Scientist: The target is the biotin carboxyl carrier protein subunit of acetyl-CoA carboxylase: MTEIKASITGNVWKILVTVGQEVEEDDEVVILESMKMEIPIESPDDGTVAEIRISEGDAVKQGAVLVVLND

The starting antibody Fv, numbered sequentially along each chain, is: VH: QVQLQQSGPRLVRPSQTLSLTCAISGDSVSSTVSVWSWIRQSPSRGLEWLGRTYIFGSLRNDYAVSVKSRITVNPDTSRNQFTLQLNSVTPEDTALYYCARYGYSGGVGLRRYFAYWGQGTLVTVSS VL: QSALTQPASVSGSPGQSITISCTGTSSDVRNLYLVNWYQQHPDKAPKVLLYEGKPASSGVSSRFSGSKSGNTASLTISGLQAEDQADYHCSSRLRKRGVVFGGGTKLTVL

Predicted complex (target, then binder):
Amino acid sequence: MTEIKASITGNVWKILVTVGQEVEEDDEVVILESMKMEIPIESPDDGTVAEIRISEGDAVKQGAVLVVLND
Amino acid sequence: QVQLQQSGPRLVRPSQTLSLTCAISGDSVSSTVSVWSWIRQSPSRGLEWLGRTYIFGSLRNDYAVSVKSRITVNPDTSRNQFTLQLNSVTPEDTALYYCARYGYSGGVGLRRYFAYWGQGTLVTVSS
Amino acid sequence: QSALTQPASVSGSPGQSITISCTGTSSDVRNLYLVNWYQQHPDKAPKVLLYEGKPASSGVSSRFSGSKSGNTASLTISGLQAEDQADYHCSSRLRKRGVVFGGGTKLTVL
Repeated sequence: MTEIKASITGNVWKILVTVGQEVEEDDEVVILESMKMEIPIESPDDGTVAEIRISEGDAVKQGAVLVVLND
Repeated sequence: QVQLQQSGPRLVRPSQTLSLTCAISGDSVSSTVSVWSWIRQSPSRGLEWLGRTYIFGSLRNDYAVSVKSRITVNPDTSRNQFTLQLNSVTPEDTALYYCARYGYSGGVGLRRYFAYWGQGTLVTVSS
Repeated sequence: QSALTQPASVSGSPGQSITISCTGTSSDVRNLYLVNWYQQHPDKAPKVLLYEGKPASSGVSSRFSGSKSGNTASLTISGLQAEDQADYHCSSRLRKRGVVFGGGTKLTVL
């Protein structure tokens, strides 16, 4: 199980994956917005999306778990 | 408003380094809401994004896979400009080169696209 | 080959509607997102028309509209005018940091 976390505090602008989707290391999975800058959140490993804990428009804090992988 | 002015040689010999400069007015190369890019255009390949430089915490660069081994894009804050260096050029690198700004363009929310382009520099690579 | 495929050319008569397609052909552009459309007249830099199917500015005519279905984005120009004769480029965000453009479409107004 790999937890993909917010690297900064911001708002969830785009969720680029769905549950069951296979991802590779460095794939963008979520885009956050902070201070008018888009901030891509990348997968640290290969895996399959097990859970998405956020919705577009959500505010999140640095370190919040956004996506969980089965790996 | 934001203007991009290009300079650099128009003829480069094979195996040499292509170097271009993009001077910025109306914005700063160190802006945290702007991403500075190079794009080229040729009849055979159309528009081709080459790479970018931007500030997010620290200096960042992303390059297209097709040129990643040969390209460098650097900001120059003292002159408010950014440069393209493309090493080991061949005739396949002959193209019209543009610098462009991608980033926040005003208004509500994120509206990100290439709104500001330089005038273009036609670079010919030949003996 | 570009990871985005556009027809090389399309044509139409004044007053007609035409559609230009942009299809993702590689996993690098799967689920096409952040699709933009640019118009380019001869000897000029591209000018953005649409981002995410929406007008990029109030200066973009309502005759230009965008849509997306599956792995294909479309630009539709209604009420075709002579000034619409130009090249049209789509772009998309890559799965791994970067941008890609389609090969471009030459629109001829007859």

Colleague: Every structure and binding outcome here is a computed prediction, not a measurement.

Scientist: What's the binding verdict on heavy Y104R/R112N?

Colleague: Indifferent: no real predicted change, so the starting design remains our reference. In CDR-H3, Y104 rests against target K36, while R112 hydrogen-bonds to that residue's backbone and forms a salt bridge with target E38. Those contacts go, but heavy L110 picks up a backbone bond to K36 and heavy R111 pairs with E38, which may compensate.

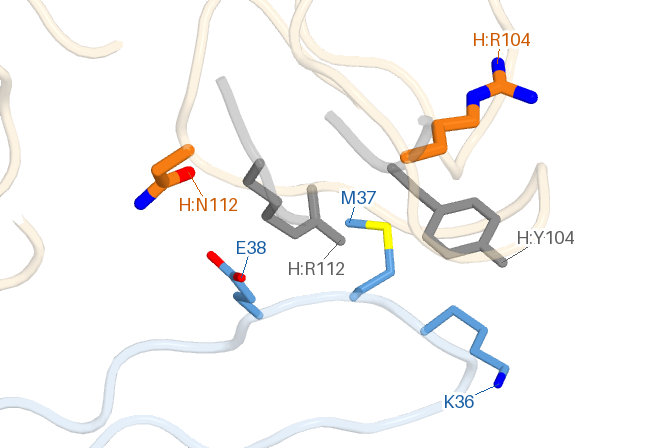
Heavy Y104R/R112N near target K36, M37 and E38, with old side chains gray, new ones orange and target residues blue. In every panel, a dashed line is a polar contact in that particular model; the description keeps to bonds found in a majority of the models.

Scientist: What's the effect of heavy Y104F with light Y33A/L94R?

Colleague: Negative, by prediction. In the reference, heavy Y104 meets target K36, light Y33 lies against target L16, and light L94 only grazes target E28. The variant cannot be placed reliably, so the cause stays open.

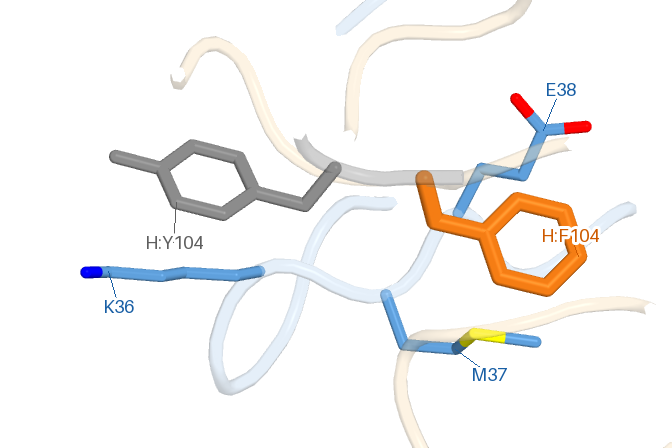
Heavy Y104F laid onto the reference pose, near target K36, M37 and E38.

Scientist: Is binding preserved in the heavy T32S variant?

Colleague: Preserved and improved in the model, making this the reference. This CDR-H1 residue loses a methyl group and only brushes target M37 either way. Elsewhere, heavy V35 settles against M37, light R30 bonds to the backbone of target E22, and light R97 meets target E28, so the benefit seems indirect.

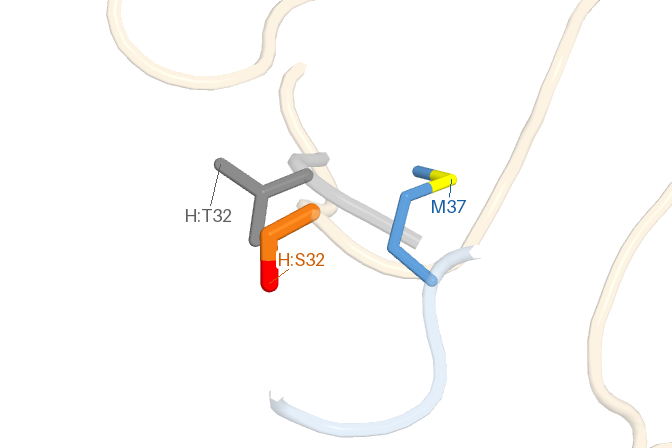
Heavy T32S beside target M37.

Scientist: Does binding survive heavy L110P intact?

Colleague: Yes, predicted binding is about the same, and the reference keeps leucine. Proline covers the same target residues, W13, E33, K36 and E38, although heavy R112 loses its salt bridge. Either nonpolar side chain apparently fills this CDR-H3 spot.

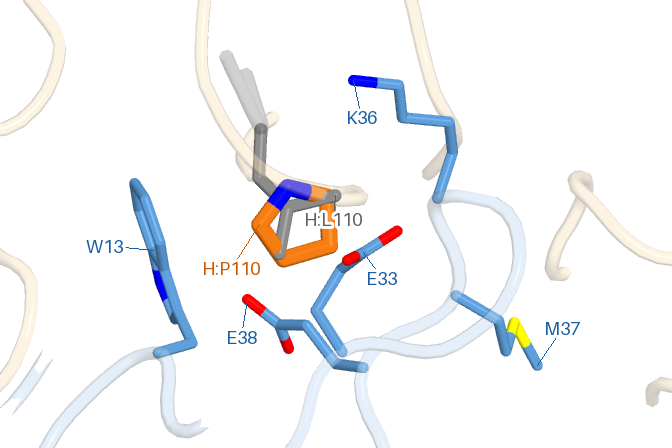
Heavy L110P among target W13, E33, K36 and E38.

Scientist: What's the verdict on heavy Y104S with light Y33H/R93L?

Colleague: Unfavorable: weaker predicted binding. Light H33 keeps the tyrosine's contacts with target L16, but heavy S104 lets go of target K36. In CDR-L3, leucine cannot replace the salt bridges from R93 to target E28 and E38. Losing that charge is a plausible cause, though this design doesn't isolate it.

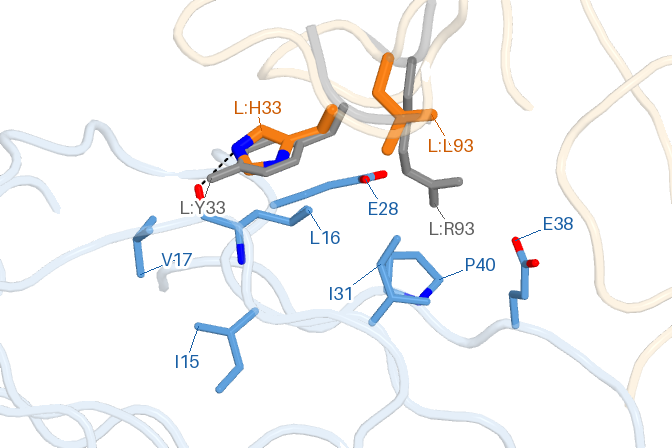
Light Y33H/R93L with target L16, E28, I31 and E38.

Scientist: How does heavy F56Q/R112E with light Y33N affect binding?

Colleague: Negatively, the model says. Heavy E112 puts a negative charge beside target E38, probably turning attraction into repulsion. In CDR-H2, Q56 keeps the phenylalanine's contact with target M37 but loses I39, and light N33 hardly reaches target L16. Any of these could contribute.

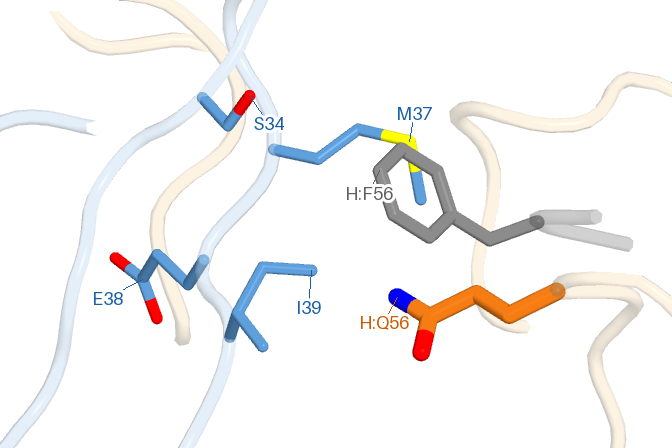
Heavy F56Q near target S34, M37, E38 and I39.

Scientist: Is binding preserved with light R93N alone?

Colleague: No, it's predicted to fall. Arginine spans target E28 and E38 and leans on I31, whereas the short, neutral asparagine holds none of them. The antibody shifts, and new salt bridges from heavy R60 to target E42 and heavy R111 to target E38 apparently don't make up the loss.

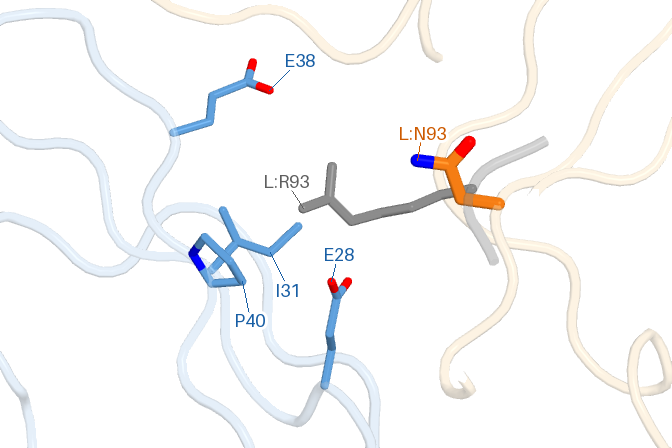
Light R93N with target E28, I31, E38 and P40.

Scientist: Does binding survive heavy Y102D intact?

Colleague: No, it weakens in the model. This CDR-H3 tyrosine only skims target E38, and aspartate makes no lasting contact. Heavy R112 also loses its bond to the target K36 backbone, and heavy V35 leaves target M37. An added negative charge near this acidic surface may unsettle the loop.

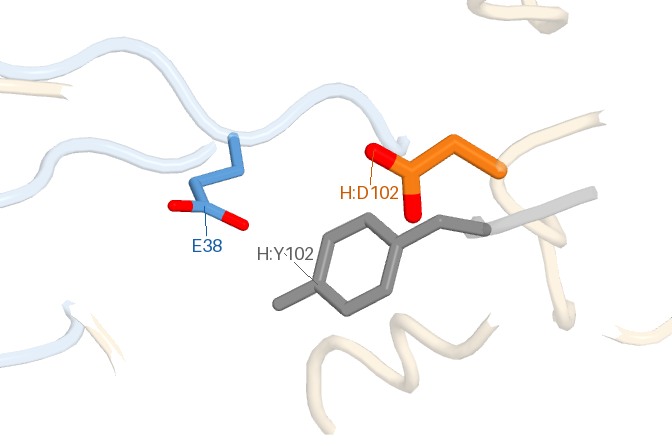
Heavy Y102D near target E38.

Scientist: What's the verdict on heavy L110G with light L34R/E52V?

Colleague: Strongly unfavorable: much weaker predicted binding. In the reference, both leucines touch target W13, and E52 in CDR-L2 pairs with target K14. The mutations remove nonpolar bulk and the lysine's partner while adding a positive charge nearby. That may explain the drop, but the variant has no dependable pose.

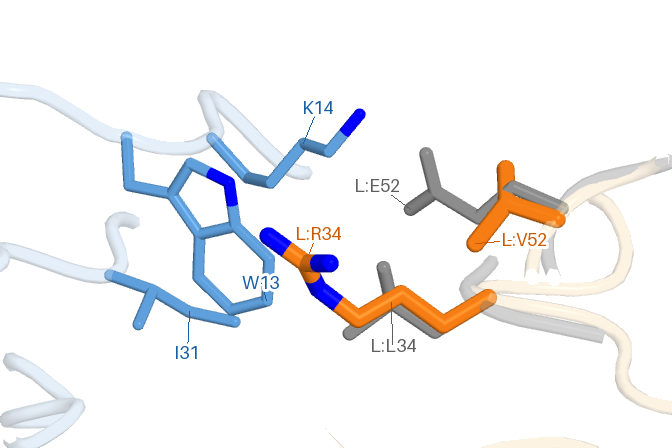
Light L34R/E52V laid onto the reference pose, near target W13, K14 and I31.

Scientist: What's the effect of heavy R112H with light R93L?

Colleague: Negative, as computed. Both arginines form salt bridges with target E38, and light R93 also reaches target E28. Leucine and the mostly neutral histidine keep only glancing contacts, which suggests these acids are poorly matched.

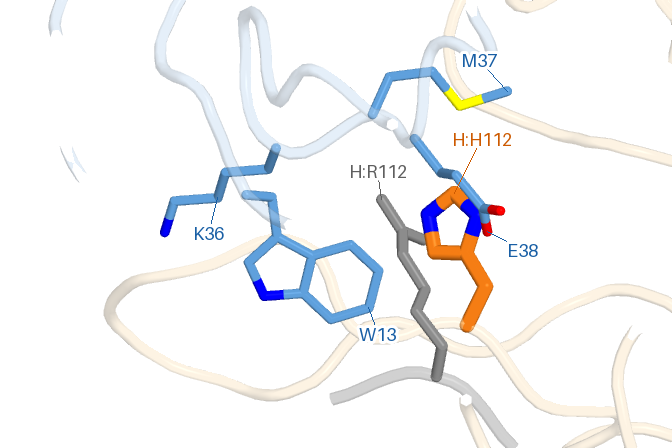
Heavy R112H with target W13, K36, M37 and E38.

Scientist: Is binding preserved in heavy G109S/R111L/R112N?

Colleague: Preserved and improved, by prediction, and all three mutations enter the reference. CDR-H3 changes its grip. N112 gives up the arginine's contacts, but two previously idle positions engage: S109 forms backbone-to-backbone hydrogen bonds with target K36 and E38, while L111 nestles against target M37, E38 and P40 and adds a backbone bond to E38. Heavy V108 also gains target E33, K36 and M37. Backbone pairing and nonpolar packing seem to outweigh the lost salt bridge, though no single mutation can take the credit.

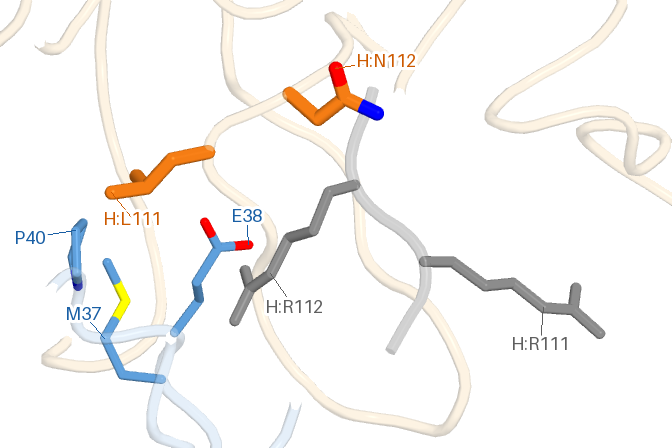
Heavy R111L/R112N near target M37, E38 and P40, with the old binder laid onto the new pose.

Scientist: Does binding survive heavy V108G with light Y33Q/R93K?

Colleague: No, modelled binding weakens sharply. Glycine gives up the valine's packing, and neighboring heavy S109 loses both backbone bonds. Light Q33 keeps target L16 but loses K14. Light K93 pairs with target E28 but not E38, so charge alone may not reproduce arginine's broader reach.

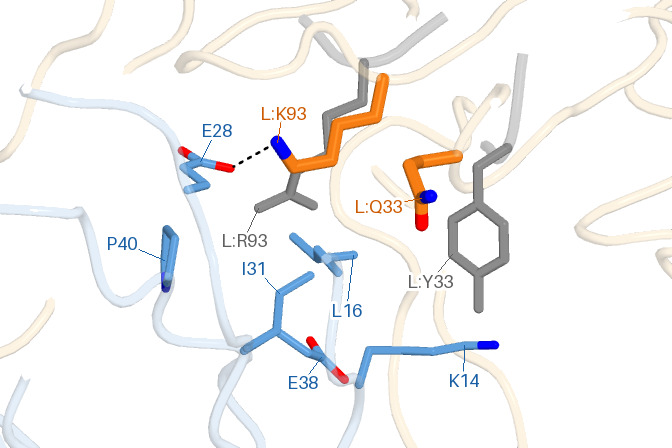
Light Y33Q/R93K with target K14, L16, E28 and E38.

Scientist: What's the verdict on heavy G107S with light L94F?

Colleague: Unfavorable: far weaker predicted binding. Heavy 107 only grazes target K36 before and after, and light 94 loses a faint touch on target E28, so their own contacts explain little. However, heavy V108 comes away from target K36 and M37. Perhaps glycine permits a loop shape that serine resists, but the phenylalanine could also be responsible.

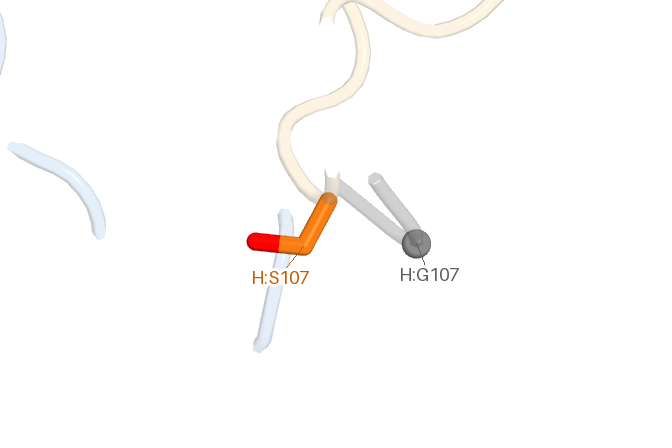
Heavy G107S, with no target residue close enough to draw.

Scientist: What's the effect of heavy V108W with light R30L?

Colleague: Strongly negative in the prediction. Tryptophan keeps target E33 and reaches W13, but abandons K36 and M37, and heavy S109 loses its bond to target E38. The ring may be too bulky for that backbone pairing. In CDR-L1, leucine also drops the hydrogen bond from R30 to the target E28 backbone.

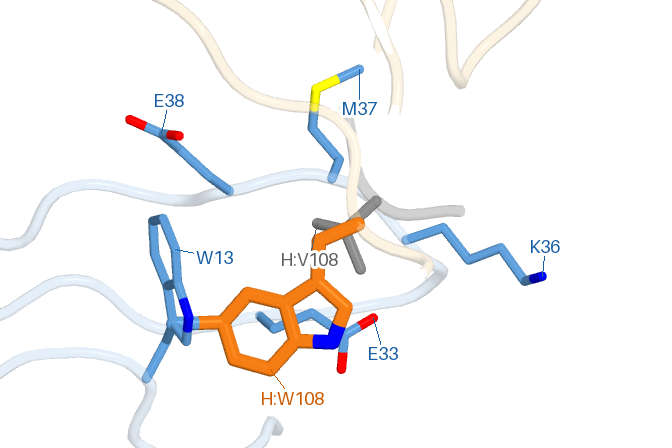
Heavy V108W among target W13, E33, K36, M37 and E38.

Scientist: Is binding preserved when light R93N is made in the current reference?

Colleague: No, it's predicted to drop steeply, and no trustworthy pose emerges. The arginine again bridges target E28 and E38 in the reference. With heavy R111 and R112 both replaced, E38 may have no fallback partner, which would explain why this mutation costs more than before.

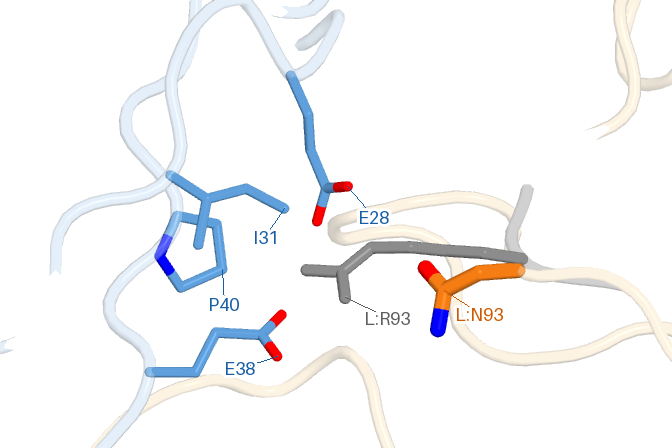
Light R93N laid onto the reference pose, near target E28, I31, E38 and P40.

Scientist: Does binding survive heavy L111N with light Y33W/R97Y?

Colleague: No, it's expected to weaken greatly. Polar heavy N111 loses the leucine's fit against target M37, E38 and P40. Light W33 leaves target K14 and L16, and Y97 in CDR-L3 has a backbone bond to target E28 but no salt bridge to E42. Three patches suffer together, so their shares are unclear.

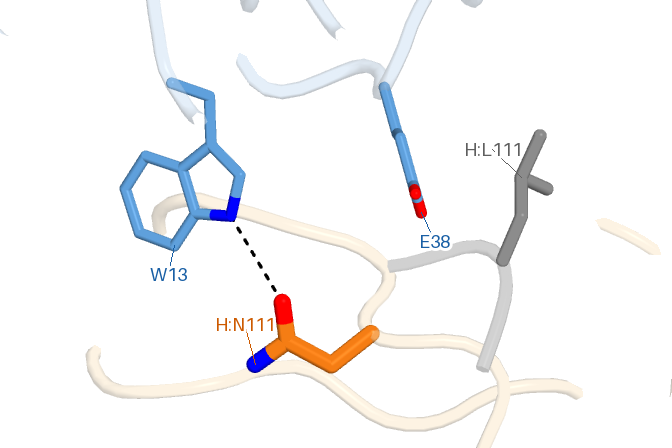
Heavy L111N near target W13 and E38, with the old binder laid onto the new pose.

Scientist: What's the verdict on heavy Y102S with light Y33I?

Colleague: Favorable: stronger predicted binding, so this becomes the reference. Heavy 102 has no stable target contact before or after, and light I33 keeps target L16 while releasing K14. Isoleucine suits a leucine neighbor, and serine avoids the charge of the earlier aspartate, but the contacts don't explain the gain or show which mutation supplies it.

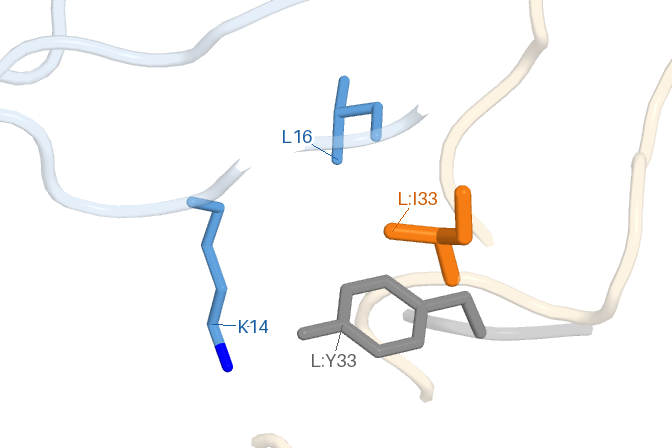
Light Y33I beside target K14 and L16.

Scientist: Which design comes out best overall?

Colleague: That one, with far better predicted binding than the start and a confidently modelled interface. It carries heavy T32S/Y102S/G109S/R111L/R112N and light Y33I: VH: QVQLQQSGPRLVRPSQTLSLTCAISGDSVSSSVSVWSWIRQSPSRGLEWLGRTYIFGSLRNDYAVSVKSRITVNPDTSRNQFTLQLNSVTPEDTALYYCARSGYSGGVSLLNYFAYWGQGTLVTVSS VL: QSALTQPASVSGSPGQSITISCTGTSSDVRNLILVNWYQQHPDKAPKVLLYEGKPASSGVSSRFSGSKSGNTASLTISGLQAEDQADYHCSSRLRKRGVVFGGGTKLTVL

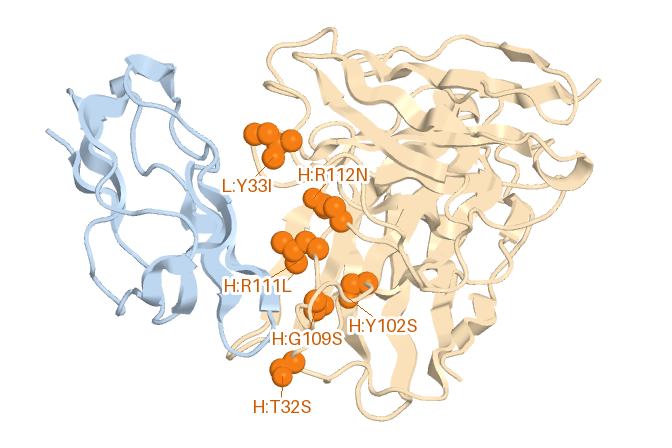
The final complex, with the target pale blue, the binder pale orange and side chains that differ from the start as orange spheres.

Scientist: So what does this target want from a binder?

Colleague: The predictions favor a positive CDR-L3 facing the target's acids. Arginine at light 93, bridging target E28 and E38, has the clearest support. Light R95, K96 and R97 add salt bridges across target E24, D27 and E42, while acidic light E52 answers target K14.

They also favor a CDR-H3 that pairs its backbone with target K36 and E38 through heavy S109, flanked by moderately sized nonpolar side chains at heavy 108, 110 and 111. With that arrangement, heavy 112 needs no arginine. Further nonpolar contacts come from heavy F56 on target M37 and I39, light I33 on target L16, and light L34 on target W13.

They disfavor replacing light R93 or placing acids near target E38. Designs that shrink or greatly enlarge heavy V108, replace heavy G107, or put asparagine at heavy 111 also fare poorly, though each of those warnings comes from several mutations made together.